Designing a small protein to bind HypC

How can a protein grip a surface that has few large side chains to hold? The site on HypC, a hydrogenase expression/formation protein from Aromatoleum, centres on a helix rich in alanine and leucine, with acidic residues nearby. A binder must cover a shallow, oily patch while accommodating the charges around it. All structures and outcomes here are computed predictions, and none comes from an experiment.

The target sequence is: MCLSVPMQVEAWVGDGEIAWVVRGERREQANMLLVGAQPVGTWVLVALGFAKEVLDEEGLALTEEALAALAATLDGDYHPDAWFRDLPSARDAA

The starting binder, a helical protein of 84 residues, is: SEEEMEEVKRRLRRIMKRIFELFDVDPSEGGEEEYKRAIKAYANAPDSEERREILKDLLEGQDEEVIEMLLEVVDEMEEEEEEQ

In silico complex, binder last:
Amino acid sequence: MCLSVPMQVEAWVGDGEIAWVVRGERREQANMLLVGAQPVGTWVLVALGFAKEVLDEEGLALTEEALAALAATLDGDYHPDAWFRDLPSARDAA
Amino acid sequence: SEEEMEEVKRRLRRIMKRIFELFDVDPSEGGEEEYKRAIKAYANAPDSEERREILKDLLEGQDEEVIEMLLEVVDEMEEEEEEQ
């Protein structure tokens, strides 16, 4: 399993088969094989160092909304050990 | 109104499908019924608390490495808000 993250093309490497992509402070090279070379400023969905999808305005907005829903869920209750050790449902069910 | 409710449900279905895509969930590889049930449950959930419970189940199924990447993305989103 991997997580796909939207990133923006900053610069080409060579003919654009590889591109520098950025999000916030994160900057990395992405393999552009699956989507082809993209203009600077293009948003792409990146997983495992590959750009797997080109995002238009609607696609980017939908992706950001999905990430916001996940973020809201994490703020409430993310602790892997706590999920096993002090399960709220076990206390409520008793 | 009924139109507003249908719009919300369509949007929620799209959001949940997108969430599955972010985790590279492919319904054609099995679990297609579970995939469809999750999307329907998310769109028809009575409130945001039930939707959060659905997403908790999804997150519990992910490796720690995937969750760590998500937390980094969340930090980046919070930094963008502070710069405003």

Every mutation is in the binder. Each variant is made from, and compared with, the best design so far, called the reference.

What does Arg18Lys/Glu72Phe do to the starting design? Predicted binding is about the same, so the reference stays. In the binder's first helix, Lys18 gives up arginine's salt bridge to target Glu53 and hydrogen bond to target Thr63, but lies against target Leu62, Thr63 and Ala66. In the fourth helix, Phe72 rests on target Arg26 in place of a salt bridge. Nonpolar contact may compensate for the lost polar bonds.

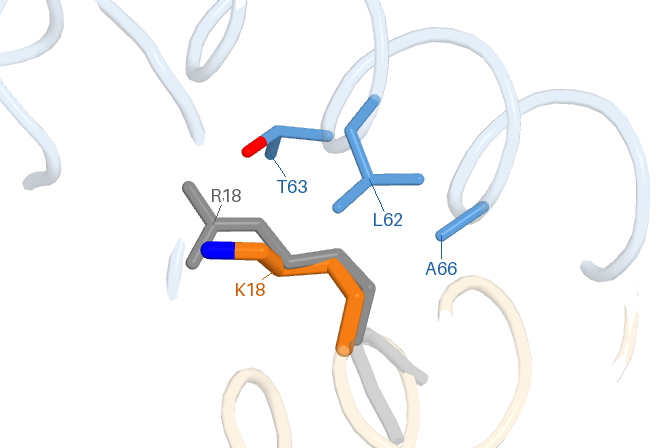
Arg18Lys beside target Leu62, Thr63 and Ala66, with the old side chain gray, the new one orange and target residues blue. Throughout, dashed lines are the polar contacts of just the one model drawn; the text goes by what most predictions agree on, which may be fewer bonds.

How does Leu22Ile/Phe23Leu fare, at the end of the first helix? This variant is expected to be a stronger binder and becomes the reference. Binder residue 22 keeps its backbone hydrogen bond to target Ser4 and its contact with Leu67, while trading target Leu45 for Leu3, Ala66 and Leu70. The smaller binder Leu23 still meets target Leu70 but leaves Leu3. The pair may fit the target helix more closely, though neither mutation can be credited alone.

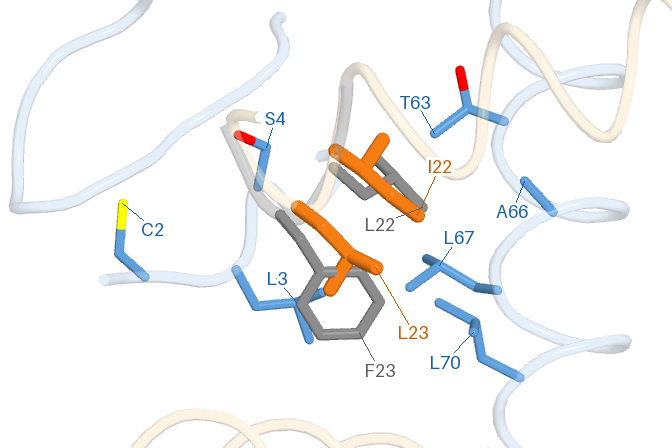
Leu22Ile/Phe23Leu with target Leu3, Ser4, Ala66, Leu67 and Leu70.

What about Arg18Ile/Ile19His? The result is a large predicted loss, with no reliable bound arrangement. Isoleucine cannot make binder Arg18's polar bonds, and histidine puts a polar ring where binder Ile19 meets target Ala66 and Leu70. Either could contribute.

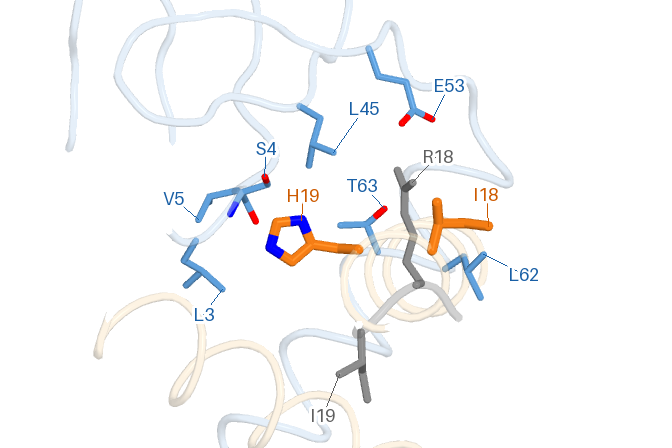
Arg18Ile/Ile19His laid onto the reference pose, near target Glu53, Leu62 and Thr63.

What follows from Ile15Gly/Leu70Glu/Glu79Trp? Predicted binding is much weaker, and the binder shifts. Its Leu70, in the fourth helix, sits among target Leu3, Leu70 and Leu74; glutamate retains only Leu3. Binder Gly15 loses contact with target Glu65, while Trp79 ends a repulsion with target Glu25 but finds no lasting partner. A charge in the leucine cluster is a plausible cause, as is glycine's tendency to loosen helices.

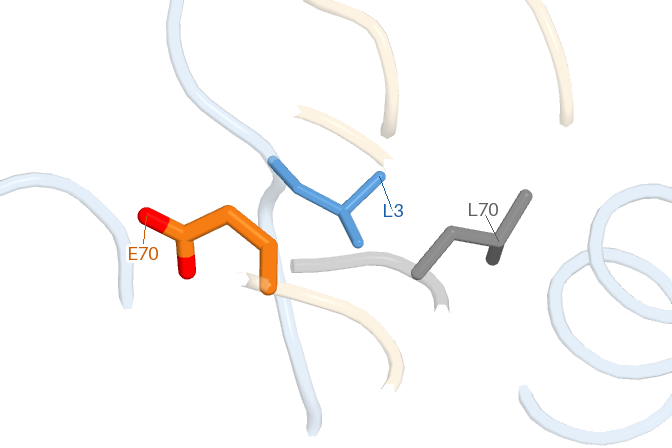
Leu70Glu beside target Leu3, with the old binder laid onto the new pose.

How does Ile19Val/Leu55Phe compare? It is predicted to weaken binding. Binder Val19 still reaches target Ala66 and Leu70. In the third helix, Phe55 contacts target Ala69 and Thr73, as leucine did, and also Leu70. These contacts do not explain the loss.

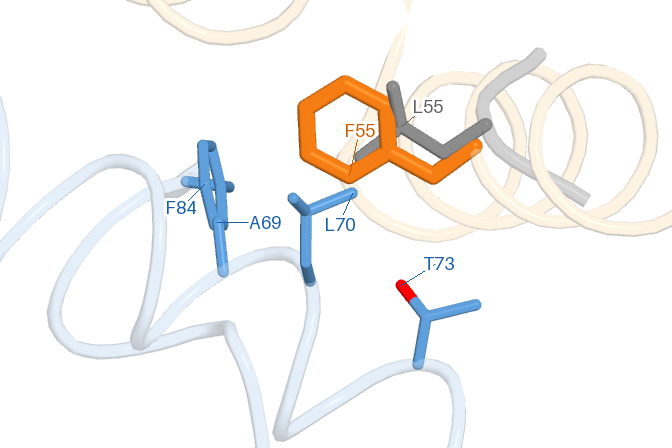
Leu55Phe with target Ala69, Leu70, Thr73 and Phe84.

What happens with Glu68Arg/Leu70Ser/Glu80Lys? This is expected to be a far weaker binder. Its Ser70 keeps only target Leu3, and its Met77 loses target Leu67 and Ala68. Binder Arg68 merely brushes target Leu74, and Lys80 has no consistent contact. Small, polar serine probably leaves the leucine cluster underfilled.

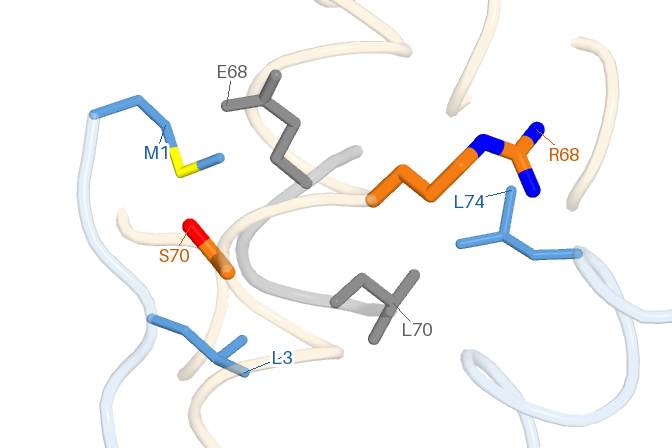
Leu70Ser and Glu68Arg with target Met1, Leu3 and Leu74.

And Leu70Trp/Glu80Asp? The pair is predicted to be very harmful, and no convincing complex emerges. Binder Glu80 only grazes target Gly24 in the reference, so suspicion falls on tryptophan, which may be too bulky for the space among the target's leucines.

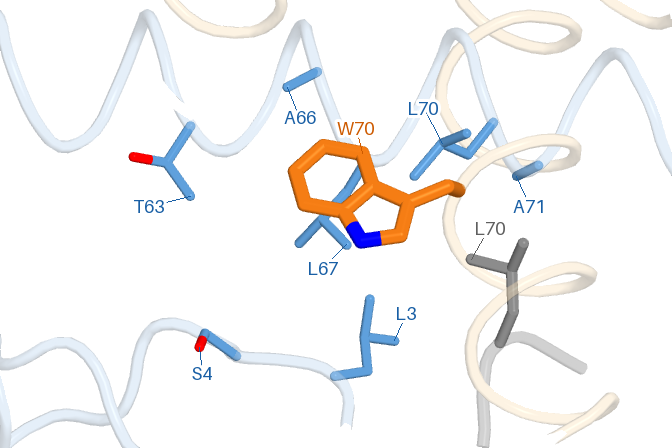
Leu70Trp laid onto the reference pose, among target Leu3, Leu67, Leu70 and Ala71.

Where does Ile19Leu/Glu60Val/Glu79Val lead? It leads to a predicted loss. Binder Leu19 keeps target Ala66 and Leu70, and neither new valine holds onto the target. Contact with target Ala66 is gained by binder Ile15 and lost by Ile22. Side-chain shape at 19 may matter, but the contacts leave the cause unclear.

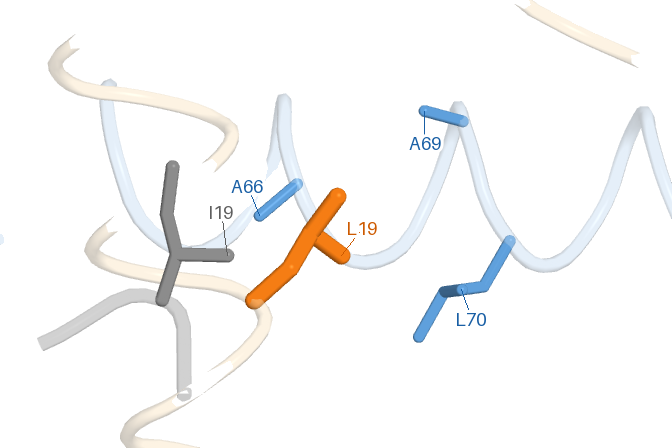
Ile19Leu with target Ala66, Ala69 and Leu70.

What is the effect of Arg52His/Leu59Met/Leu70Phe? Predicted binding is weaker. Binder Phe70 adds target Leu67 and Ala71 to leucine's partners. In the third helix, however, His52 touches target Thr73 in place of arginine's salt bridge to Asp77, and Met59 keeps target Leu70 but loses Thr73 and Leu74. Binder Met77 also leaves target Leu67. Extra contact at one position may come at its neighbours' expense.

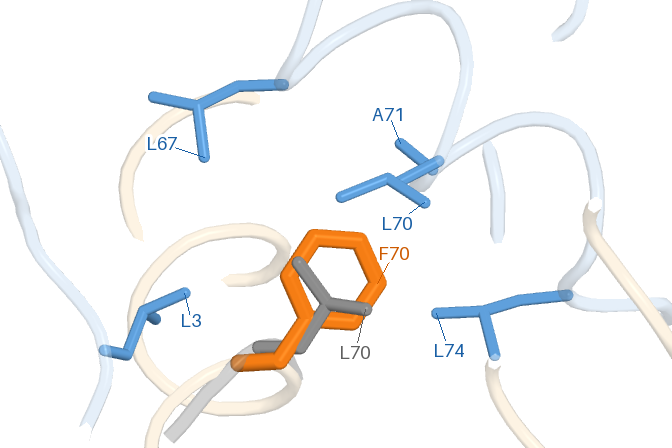
Leu70Phe among target Leu3, Leu67, Leu70, Ala71 and Leu74.

What does Glu64Ile/Ile67Ala do in the fourth helix? It is predicted to be harmful. Binder residue 64 makes no steady target contact in either form. Shortening binder Ile67 removes its contact with target Leu74, and binder Met77 loses target Leu67. The nonpolar patch seems less well covered.

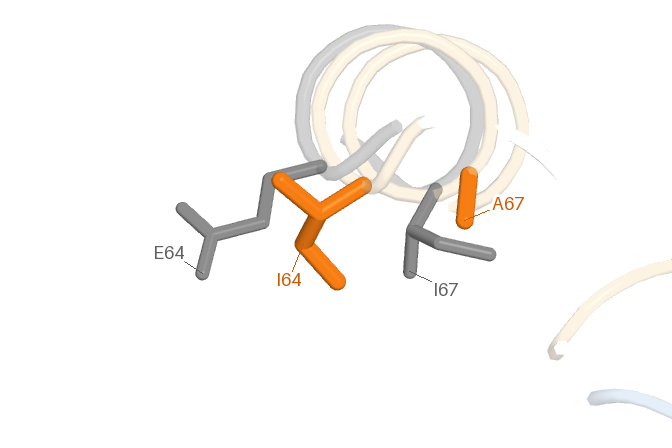
Glu64Ile/Ile67Ala, with no target residue close enough to be drawn.

How about Gln62Asp/Met69Ile/Leu70Phe? Predicted binding is far weaker, with no dependable pose. In the reference, the binder's loop residue Gln62 skims target Met1, and its Met69 lies on target Cys2 and Leu3. A branched isoleucine next to a bulky phenylalanine may crowd the target's N-terminal loop. Phe70 also appeared in a milder loss, so it is unlikely to be the whole explanation.

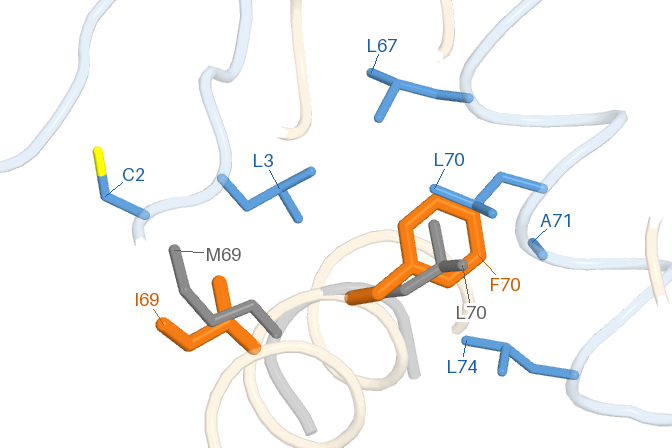
Leu70Phe and Met69Ile with target Cys2, Leu3, Leu70 and Leu74.

What comes of Ile15Val/Lys56Arg/Met69Gln? This variant brings a predicted gain and becomes the reference. Binder Val15 touches target Ala66 as well as Glu65. Arg56, in the third helix, forms a salt bridge with target Asp77, where lysine only grazed Thr73. Binder Gln69 gives up target Cys2 but stays against Leu3 and hydrogen-bonds to its backbone. Polar partners at the edges of the oily patch could account for the gain, though no mutation is tested singly.

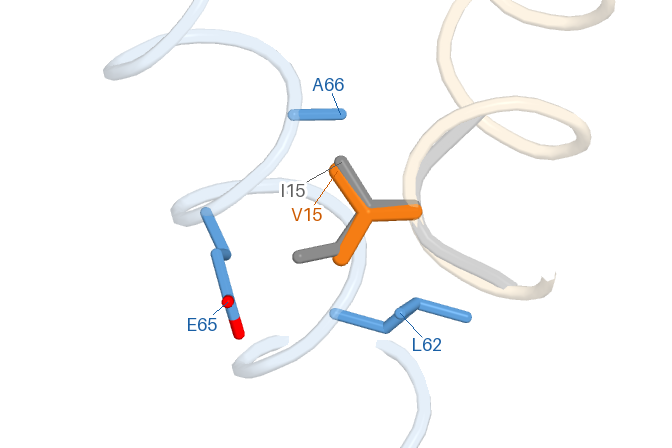
Ile15Val with target Leu62, Glu65 and Ala66.

How does Arg18Ala/Ile22Leu/Ile54Val perform? It is predicted to weaken binding greatly. Binder Ala18 loses both polar bonds and scarcely reaches target Leu62, Thr63 and Ala66. Binder Leu22 keeps its backbone bond but trades target Leu70 for Thr63, while residue 54 stays clear of the target. Given the earlier lysine and isoleucine variants, position 18 seems to need a long, positively charged side chain.

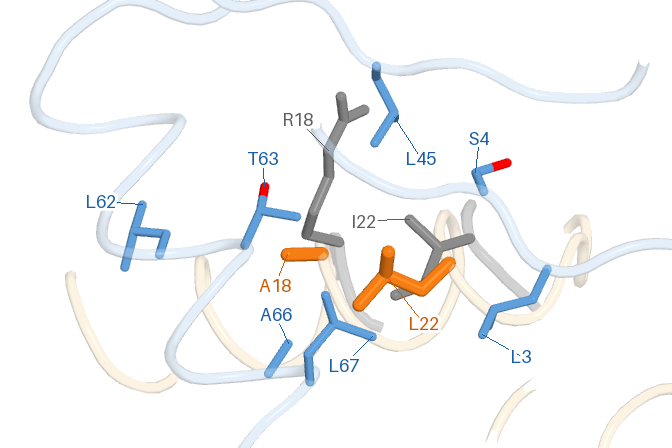
Arg18Ala and Ile22Leu with target Ser4, Leu62, Thr63, Ala66 and Leu67.

What does Asp24Glu/Leu55Phe/Leu59Met yield? It yields a large predicted loss. The binder's loop residue Glu24 gains a salt bridge to target Lys52. Binder Phe55, though, exchanges target Leu70 for Phe84, Met59 again loses target Thr73 and Leu74, and Arg56 loses its salt bridge. A poorer fit along the third helix probably outweighs the new charge pair.

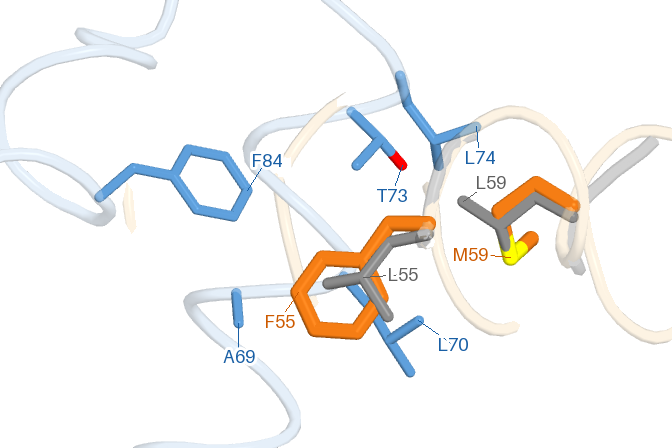
Leu55Phe/Leu59Met with target Ala69, Leu70, Thr73, Leu74 and Phe84.

What about Arg14Lys/Glu21Lys in the first helix? The pair is predicted to be harmless, with no clear gain, and the reference stays. Binder Lys14 preserves arginine's salt bridge to target Glu58 and contact with Leu62. Binder residue 21, formerly just brushing target Ser4, now pairs with target Glu53, but Arg56 loses target Asp77. The two salt bridges may offset each other.

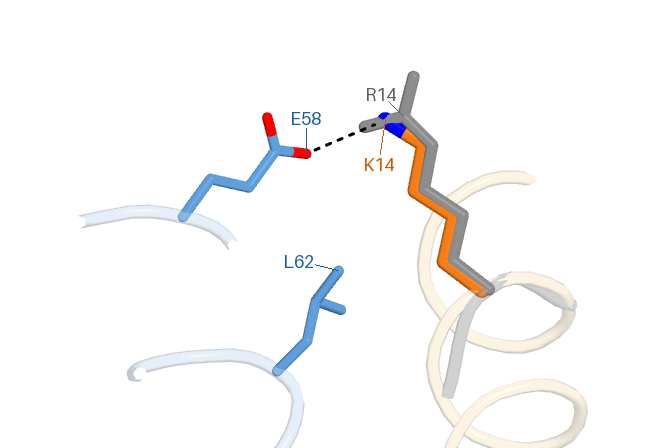
Arg14Lys with target Glu58 and Leu62.

What happens with Ile22Tyr/Leu59Tyr/Val74Tyr? This is expected to be a much weaker binder, and it has no trustworthy pose. All three original side chains lie against the target helix, including binder Val74 on target Ala71. Large rings with polar tips probably cannot fit these close, nonpolar contacts.

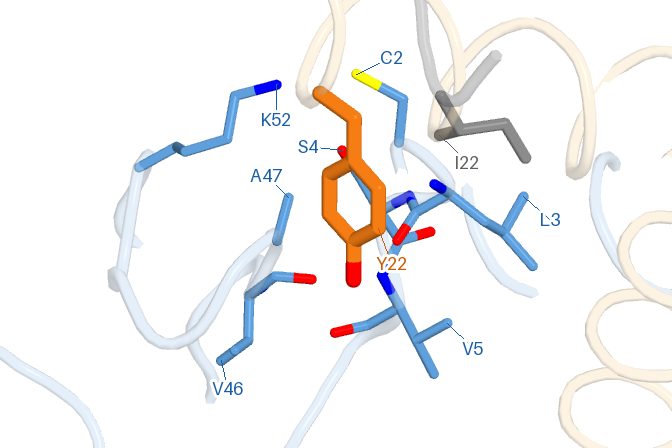
Ile22Tyr laid onto the reference pose, near target Cys2, Leu3, Ser4 and Val5.

The best design overall carries Ile15Val/Leu22Ile/Phe23Leu/Lys56Arg/Met69Gln. It is expected to be a stronger binder than the start, and its interface is predicted with confidence.

Its sequence is: SEEEMEEVKRRLRRVMKRIFEILDVDPSEGGEEEYKRAIKAYANAPDSEERREILRDLLEGQDEEVIEQLLEVVDEMEEEEEEQ

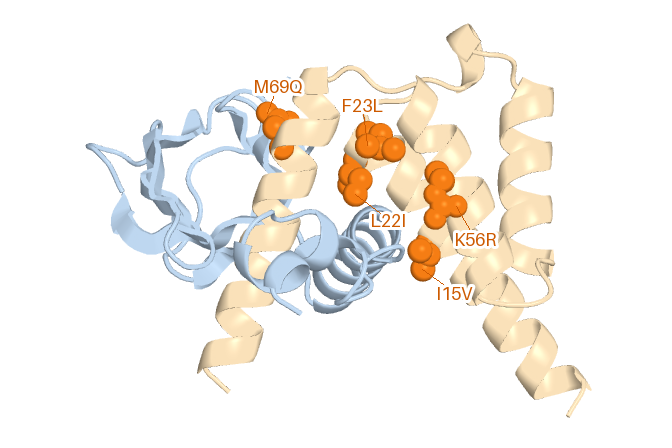
The final complex, with the target pale blue, the binder pale orange and side chains that differ from the start as orange spheres.

What, then, does HypC want? The predictions favor medium-sized aliphatic side chains over its helix: binder Ile19, Ile22, Leu23, Leu55, Leu59 and Leu70 all converge on target Leu70, supported by binder Val15, Ile67, Val74 and Met77. At the rim, they favor long, positive side chains at binder positions 14, 18 and 56, facing target Glu58, Glu53 and Asp77, and backbone hydrogen bonds to the target's N-terminal loop from binder residues 22 and 69. They argue against bulky rings in the central patch, charged or small polar residues at binder position 70, and short side chains at 18. Because mutations always come in groups here, these preferences are inferred from patterns across the variants.